User: The target is ferrous iron transport protein A from Eubacteriales.

Target sequence: MPLTMVNEGMQVVLLKINEEKKLKKRLQDLGLFDGVKFDVISNDMRGPFIINVMGSKLVLDRGTAQKIIVREAR

Starting nanobody, numbered sequentially along the chain: EVQLVESGGGLVQAGGSLRLSCAASGRTGSILIMGWFRQAPGKERTFVARIVVSSGSTYYADSVKGRFTISRDNAKNTVYLQMNSLKPEDTAIYYCAAQARTRRGEMDQYWGQGTQVTVSS

The two are predicted to dock like this:
């Protein structure tokens, strides 16, 4: 499911990035590879989308977050 | 499976420097991210720095930016943390961490045993 559909406080696993090669590379350089686990810190419908990847917080615009496909971590 | 062993901790005066090392063994080719965390007495483990193996991109906690540098020696599967301008608040157990793919393609996180860093003033 798109990352934008995940509630705050949930841990997810990245499945794929639905985007052009350039954005995908930029996100991978930030540590977002398929199979990486991360936490959703903030999902305010009108504010920034914030995640925690290996203890560092990343701010994503919602358009970018919608292109990140995840599953909930077991 | 990935094993991580830290070294280089010790006692140092404020303003001094230390270099930590983390040697990875096992399925090292499956490692995508390596990093350092620290845990001060009575506190939760917090992020210090990470390096993305494929690109060499680095990221730091705000509290260590400009003072700490993470680097990697590809040939030795070893990550380093150069710590300069050390402060008493840097006192902690420093843990190496790696994110690596399992044989099933999932990502797991692996931890070392930790190395003590003590900064006296």
């Amino acid at each position: 499911m798109p990352l934008t559909m995940v509630n705050e406080g949930m841990q997810v696993v990245l499945l794929k990035i639905n985007e052009e090669k350039k954005l995908k590379k930029r996100l991978q350089d930030l540590g977002l590879f398929d199979g990486v686990k991360f936490d959703v810190i903030s999902n305010d419908m009108r504010g920034p989308f914030i995640i925690n990847v290996m203890g560092s917080k990343l701010v994503l615009d919602r358009g970018t977050a919608q292109k990140i496909i995840v599953r909930e971590a077991r | 499976e990935v094993q991580l062993v830290e070294s280089g901790g010790g006692l140092v005066q404020a303003g001094g420097s230390l270099r930590l090392s983390c040697a990875a063994s096992g399925r090292t080719g499956s490692i995508l991210i390596m990093g350092w965390f620290r845990q001060a007495p009575g506190k939760e483990r917090t992020f210090v720095a990470r390096i993305v193996v494929s690109s060499g991109s680095t990221y730091y906690a705000d509290s260590v930016k400009g003072r700490f540098t993470i680097s990697r020696d590809n040939a030795k599967n070893t990550v380093y943390l150069q710590m300069n301008s050390l402060k008493p608040e840097d006192t902690a157990i420093y843990y190496c961490a790696a994110q690596a793919r399992t044989r099933r393609g999932e990502m797991d996180q692996y931890w070392g045993q930790g190395t003590q860093v003590t900064v006296s003033s």

Advisor: All structures and binding effects here are a model's predictions, presumably reasonable guesses, and none is measured.

User: Before I order the nanobody with M107->L in CDR3, does it hurt binding?

Advisor: No, it is predicted to be essentially neutral. Methionine lies against target G35 and V36, while leucine keeps only V36, and binder R50 loses touch with target M54. The starting sequence remains the template, the best design so far.

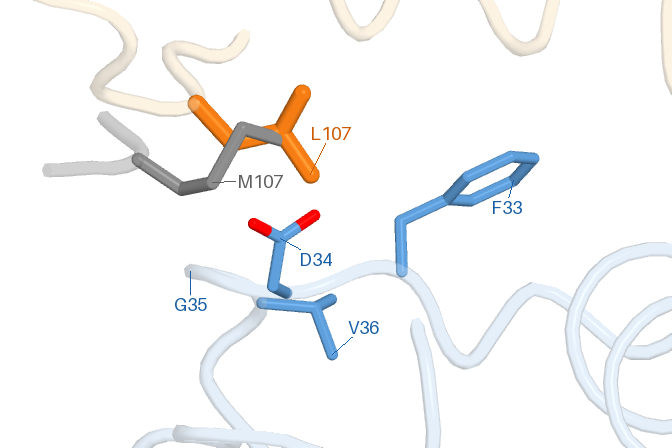
M107->L beside target G35 and V36, with the old side chain gray, the new one orange and target residues blue. Throughout, dashed lines are the polar contacts of just the one model drawn; the text counts only contacts that most of the models share.

User: What is the effect of Q99->L in CDR3?

Advisor: Neutral, by prediction. Both side chains rest against target M54, though binder R50 loses its contact there. A more hydrophobic residue brings no evident gain, so Q99 stays.

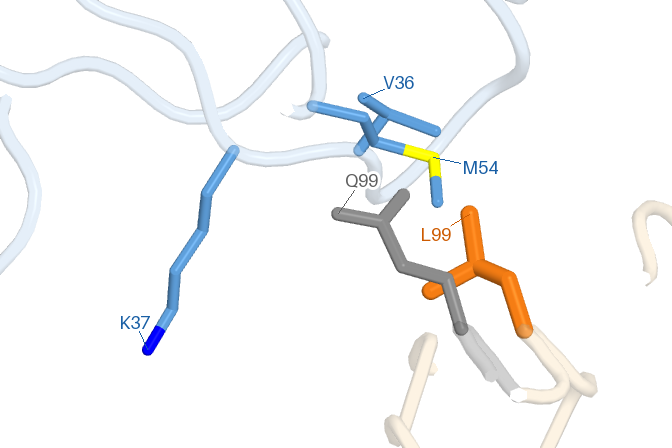
Q99->L near target V36, K37 and M54.

User: Does combining L32->W in CDR1, Y59->F in CDR2 and Q99->Y raise, lower or preserve binding?

Advisor: It lowers predicted binding. In the template, L32 meets target F33, Q99 meets target M54, and Y59 touches target L30 and hydrogen-bonds to the target's D29 backbone. The mutant has no reliable placement. Added bulk or the missing hydroxyl could matter, but the substitutions cannot be separated.

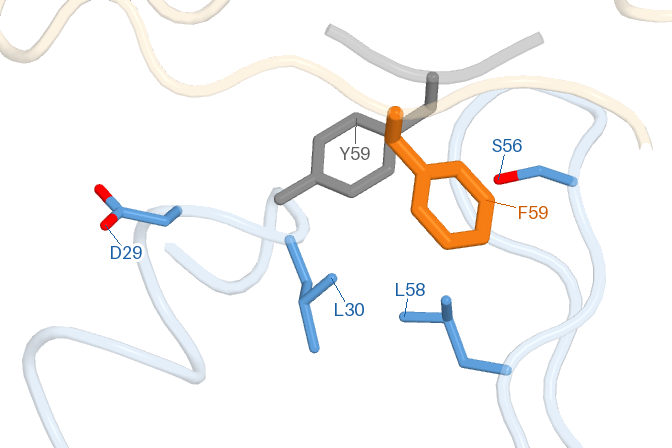
Y59->F near target D29, L30, S56 and L58.

User: Would A100->G in CDR3 hurt?

Advisor: No, the model finds it about neutral. Neither residue makes lasting contact with the target, so the methyl group seems dispensable. The template is unchanged.

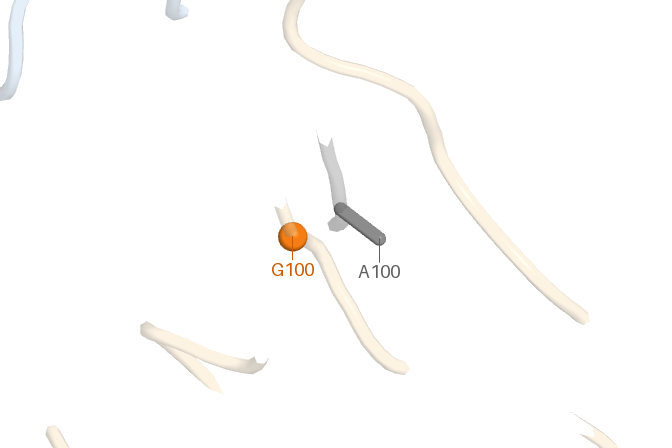
A100->G, with no target residue close enough to draw.

User: What is the effect of R50->S in CDR2?

Advisor: Negative, in the prediction. The arginine hydrogen-bonds to target S56 and the backbone of target L30 and V53, and leans on target M54. Serine is probably too short to span these partners, and the mutant finds no dependable binding position.

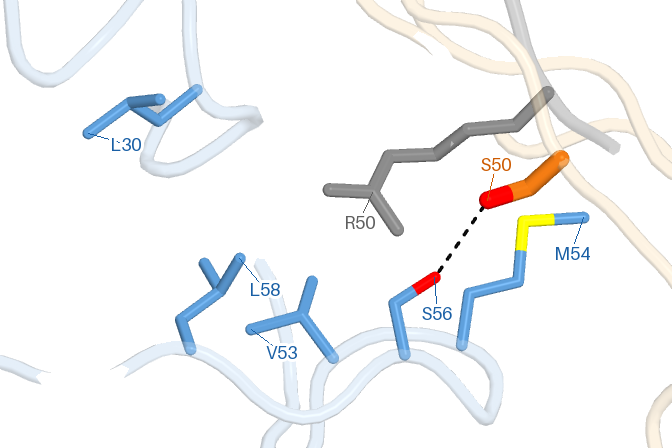
R50->S near target L30, V53, M54 and S56.

User: Indicate whether R50->P raises, lowers or preserves binding.

Advisor: It is expected to lower it, again leaving the placement uncertain. Proline cannot donate hydrogen bonds and may distort the strand. Like serine, it lacks arginine's reach, the likely common problem. R50 stays.

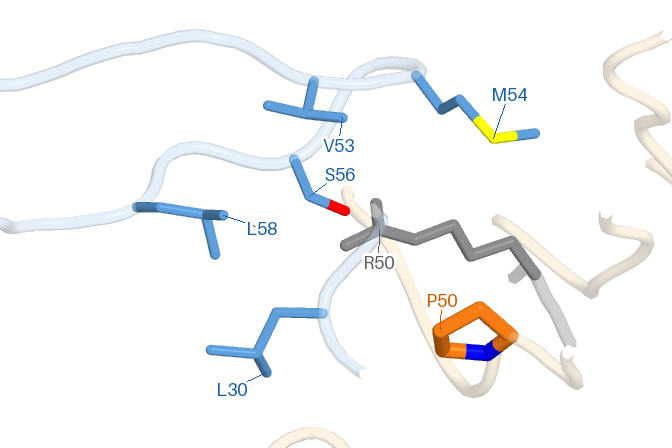
R50->P near target L30, V53, M54 and S56.

User: Before R101->E in CDR3 goes on the order sheet, does it cost any binding?

Advisor: Yes, predicted binding suffers. R101 forms a salt bridge with target D34 and hydrogen-bonds to its backbone. The mutant cannot be placed confidently, plausibly because glutamate offers neither interaction and brings a like charge toward the aspartate.

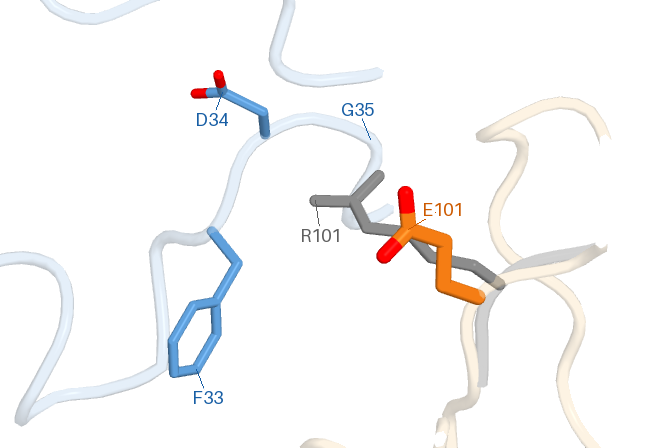
R101->E near target F33, D34 and G35.

User: What do Y59->E and the CDR3 substitutions T102->V and Q109->M do together?

Advisor: Help, according to the model. E59 only grazes target L30 and S56, giving up tyrosine's hydrogen bond to the target's D29 backbone, but binder S57 now bonds to that backbone. M109 settles against target M54, which glutamine only brushed, while position 102 has no steady contact either way. Better nonpolar packing may contribute, though no substitution can be credited alone. This mutant becomes the template.

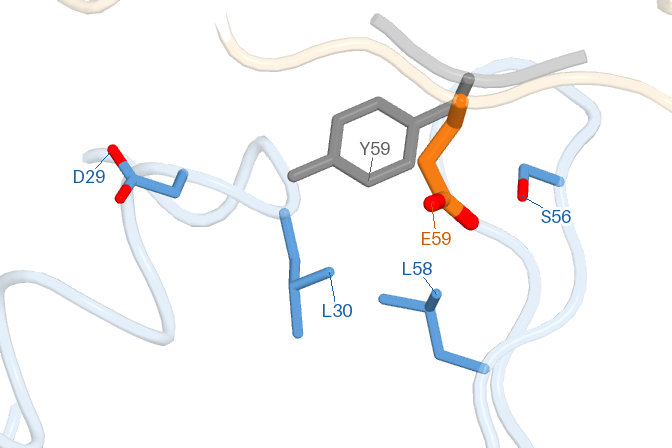
Y59->E near target D29, L30, S56 and L58.

User: On this template, does M107->L raise, lower or preserve binding?

Advisor: It raises predicted binding. Leucine now retains both of methionine's partners, target G35 and V36. The unchanged contacts do not explain the gain, but the earlier neutral result suggests that the surrounding sequence matters. L107 joins the template.

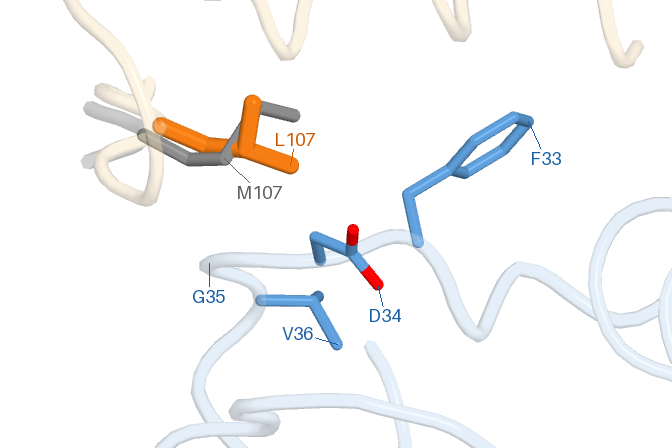
M107->L near target F33, D34, G35 and V36.

User: Is S57->D in CDR2 harmful?

Advisor: Yes, modelled binding suffers. Serine sits against target D29 and hydrogen-bonds to its backbone, whereas aspartate only skims target D29 and L30, perhaps because of charge repulsion. Binder S55 shifts its bond from the side chain of target D29 to the backbone, and binder V52 gains target L30, but R50 loses its bond to target V53. S57 stays.

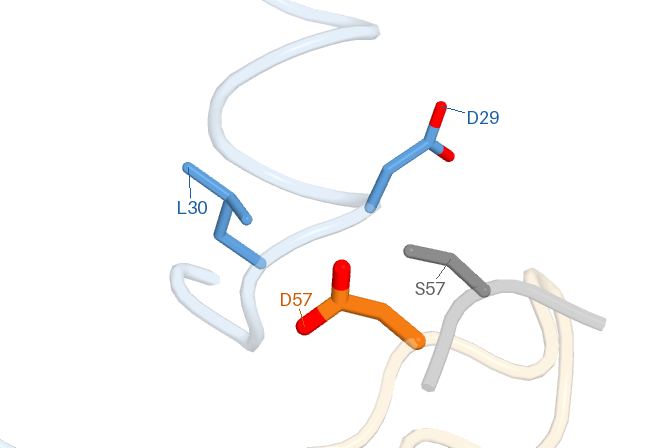
S57->D near target D29 and L30.

User: What is the combined effect of E59->Y, Q99->F and L107->M?

Advisor: Strongly negative, by prediction, with no trustworthy pose. Two substitutions restore starting residues, at 59 near target L30 and at 107 beside target G35 and V36. The other puts a ring where Q99 meets target M54. Crowding is possible there, but the reversions may share the blame.

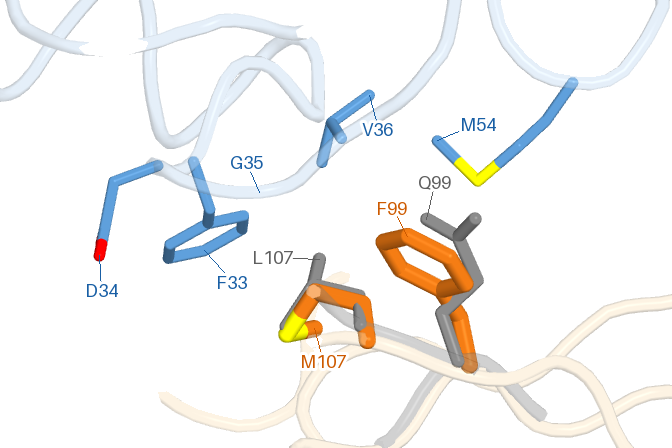
L107->M and Q99->F near target G35, V36 and M54.

User: Do L32->K, S55->A in CDR2 and Q99->K together raise, lower or preserve binding?

Advisor: They lower it sharply in the model, which finds no convincing placement. Charges replace the residues touching target F33 and M54, both nonpolar, and alanine removes the hydroxyl that bonds to target D29. Any of these could contribute.

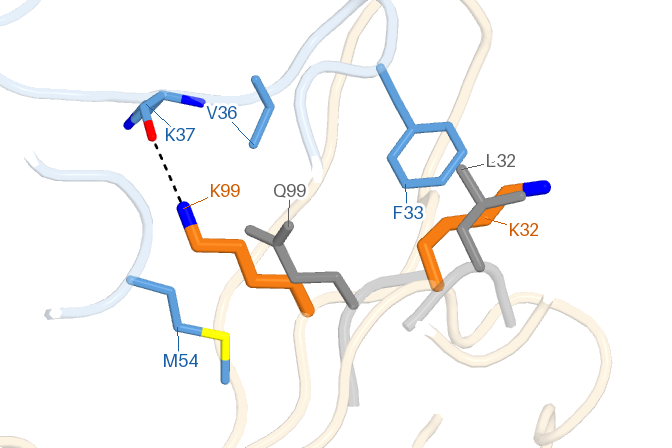
Q99->K and L32->K near target F33 and M54.

User: Before I order L32->K alone, does it hurt?

Advisor: Yes, predicted binding suffers greatly. Lysine still reaches target F33, but binder R50 loses its bond to the backbone of target V53. A flexible, charged chain probably suits the ring less well than leucine does. This substitution could account for the previous drop, without clearing the other two. L32 stays.

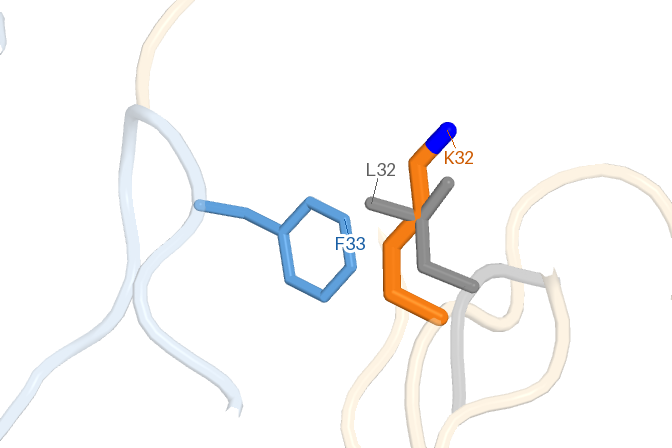
L32->K beside target F33.

User: What is the effect of V53->L in the nanobody's CDR2?

Advisor: Positive, as computed. Neither valine nor leucine touches the target steadily, so the contacts offer no explanation. An indirect effect on loop shape is one possibility. L53 enters the template.

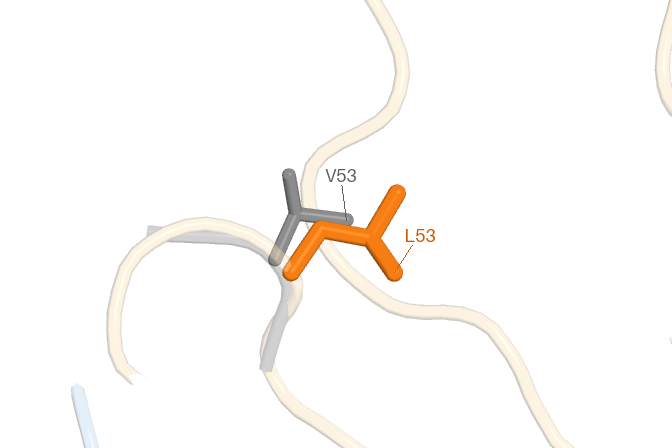
Binder V53->L, with no target residue close enough to draw.

User: Indicate what I33->L in CDR1, L107->H and M109->S together do to binding.

Advisor: They are predicted to lower it greatly, leaving the pose unresolved. In the template, I33 nestles against target G31, F33 and M54, L107 covers target G35 and V36, and M109 meets target M54. Reshaping the first and making the others polar probably erodes this hydrophobic surface, though each one's share is unknown.

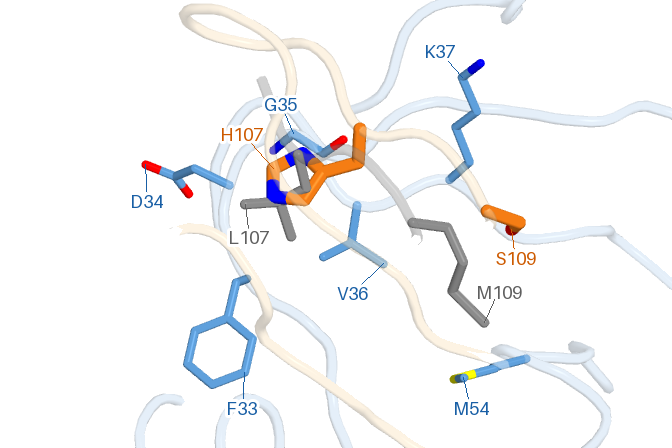
L107->H and M109->S near target G35, V36 and M54.

User: Would a mutant with V52->A and S55->N in CDR2, plus A97->V in CDR3, lose binding?

Advisor: Yes, a great deal is expected to go, and the model cannot settle on a placement. Template V52 touches target D29 and F33, S55 hydrogen-bonds to target D29, and A97 just reaches target M54. Lost packing, altered bond geometry and added bulk are all candidate causes.

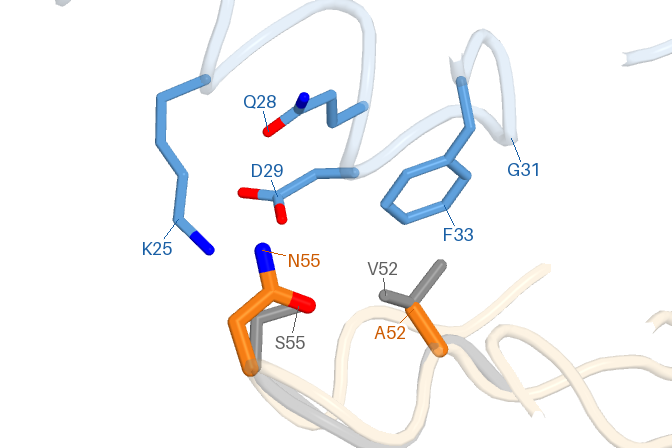
V52->A and S55->N, laid onto the earlier design's pose, near target Q28, D29 and F33.

User: What is the effect of L32->M with G105->P and L107->Y in CDR3?

Advisor: Very negative, in the prediction. M32 keeps target F33, and P105 grazes only target G35, where glycine also grazed D34. Y107 keeps target G35 and V36 and adds a backbone hydrogen bond to G35. Binder E59 and E106 gain target S56 and V13, respectively. However, binder I33 loses target F33, S55 trades its bond to target D29 for simple contact, and S57 packs less against D29. The new contacts apparently fail to offset these losses, and no single substitution can be blamed.

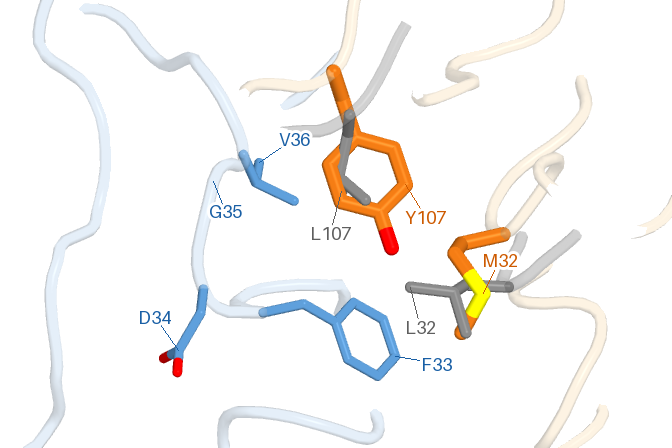
L107->Y and L32->M near target F33, G35 and V36.

User: Do R50->K, V52->D and S54->H, all in CDR2, raise, lower or preserve binding?

Advisor: They lower predicted binding steeply, and no credible pose emerges. Lysine keeps the charge but may not bridge the backbone of target L30 and V53 as arginine does. Aspartate puts an acid where valine meets target D29 and F33, while S54 has no steady contact to lose. These possible causes remain entangled.

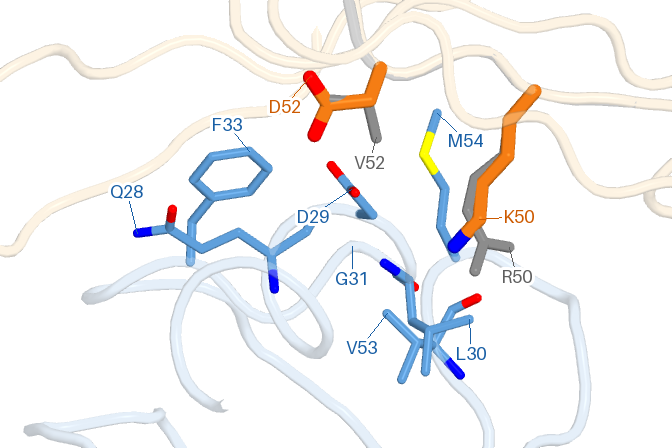
R50->K and V52->D, laid onto the earlier design's pose, near target D29, L30, F33 and V53.

User: Before I order R101->H, does it hurt binding?

Advisor: Yes, computed binding suffers. In this template, arginine hydrogen-bonds to the backbone of target D34, while histidine makes no lasting contact. Together with the glutamate result, this suggests a need for a long hydrogen-bond donor. R101 stays.

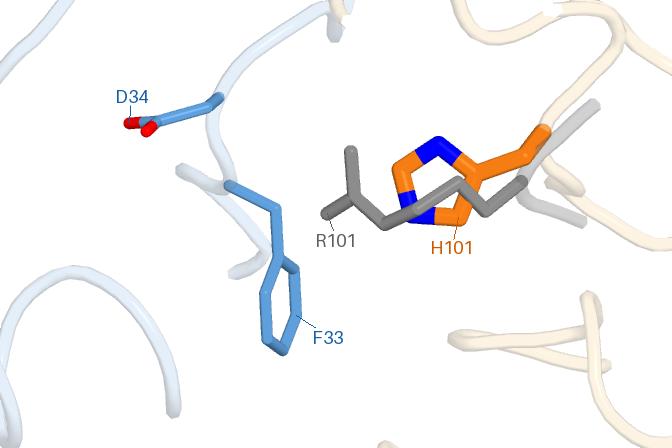
R101->H near target F33 and D34.

User: Which design is best overall?

Advisor: The template carrying V53->L, Y59->E, T102->V, M107->L and Q109->M. Its predicted binding is far better than that of the start, and its modelled interface is moderately confident.

Final sequence: EVQLVESGGGLVQAGGSLRLSCAASGRTGSILIMGWFRQAPGKERTFVARIVLSSGSTEYADSVKGRFTISRDNAKNTVYLQMNSLKPEDTAIYYCAAQARVRRGELDMYWGQGTQVTVSS

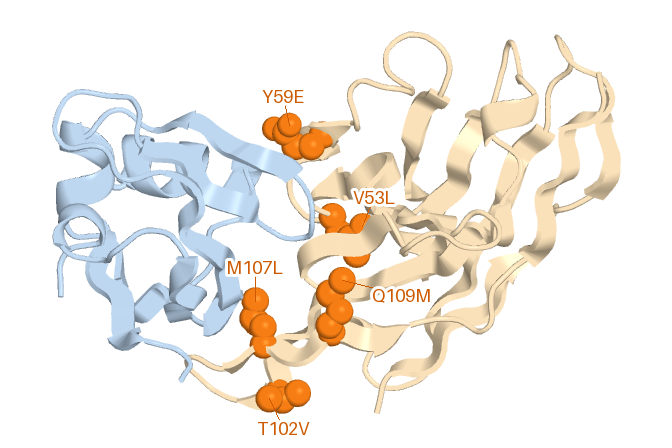
The final complex, with the target pale blue, the binder pale orange and side chains that differ from the start as orange spheres.

User: What does this target want from a binder?

Advisor: The predictions favor largely nonpolar cover for target F33 and M54. Binder L32, I33 and V52 meet the first, while I33, framework F37, Q99 and M109 surround the second, with leucine also tolerated at 99. Binder L107 covers target G35 and V36, and framework F47 lies against target G55 and S56, although neither framework position is varied here.

Around that patch, they favor hydrogen-bond donors of the right length: arginine at 50 for the backbone of target L30 and V53, arginine at 101 for target D34, and serines at 55 and 57 for target D29. Leucine at binder 53 is also favored, without direct contact.

They argue against replacing either arginine, putting lysine at 32, or placing acids at 57 or 101, next to the target's aspartates. Aromatic rings at 99 or 107 also look unpromising, but that evidence comes only from combined substitutions.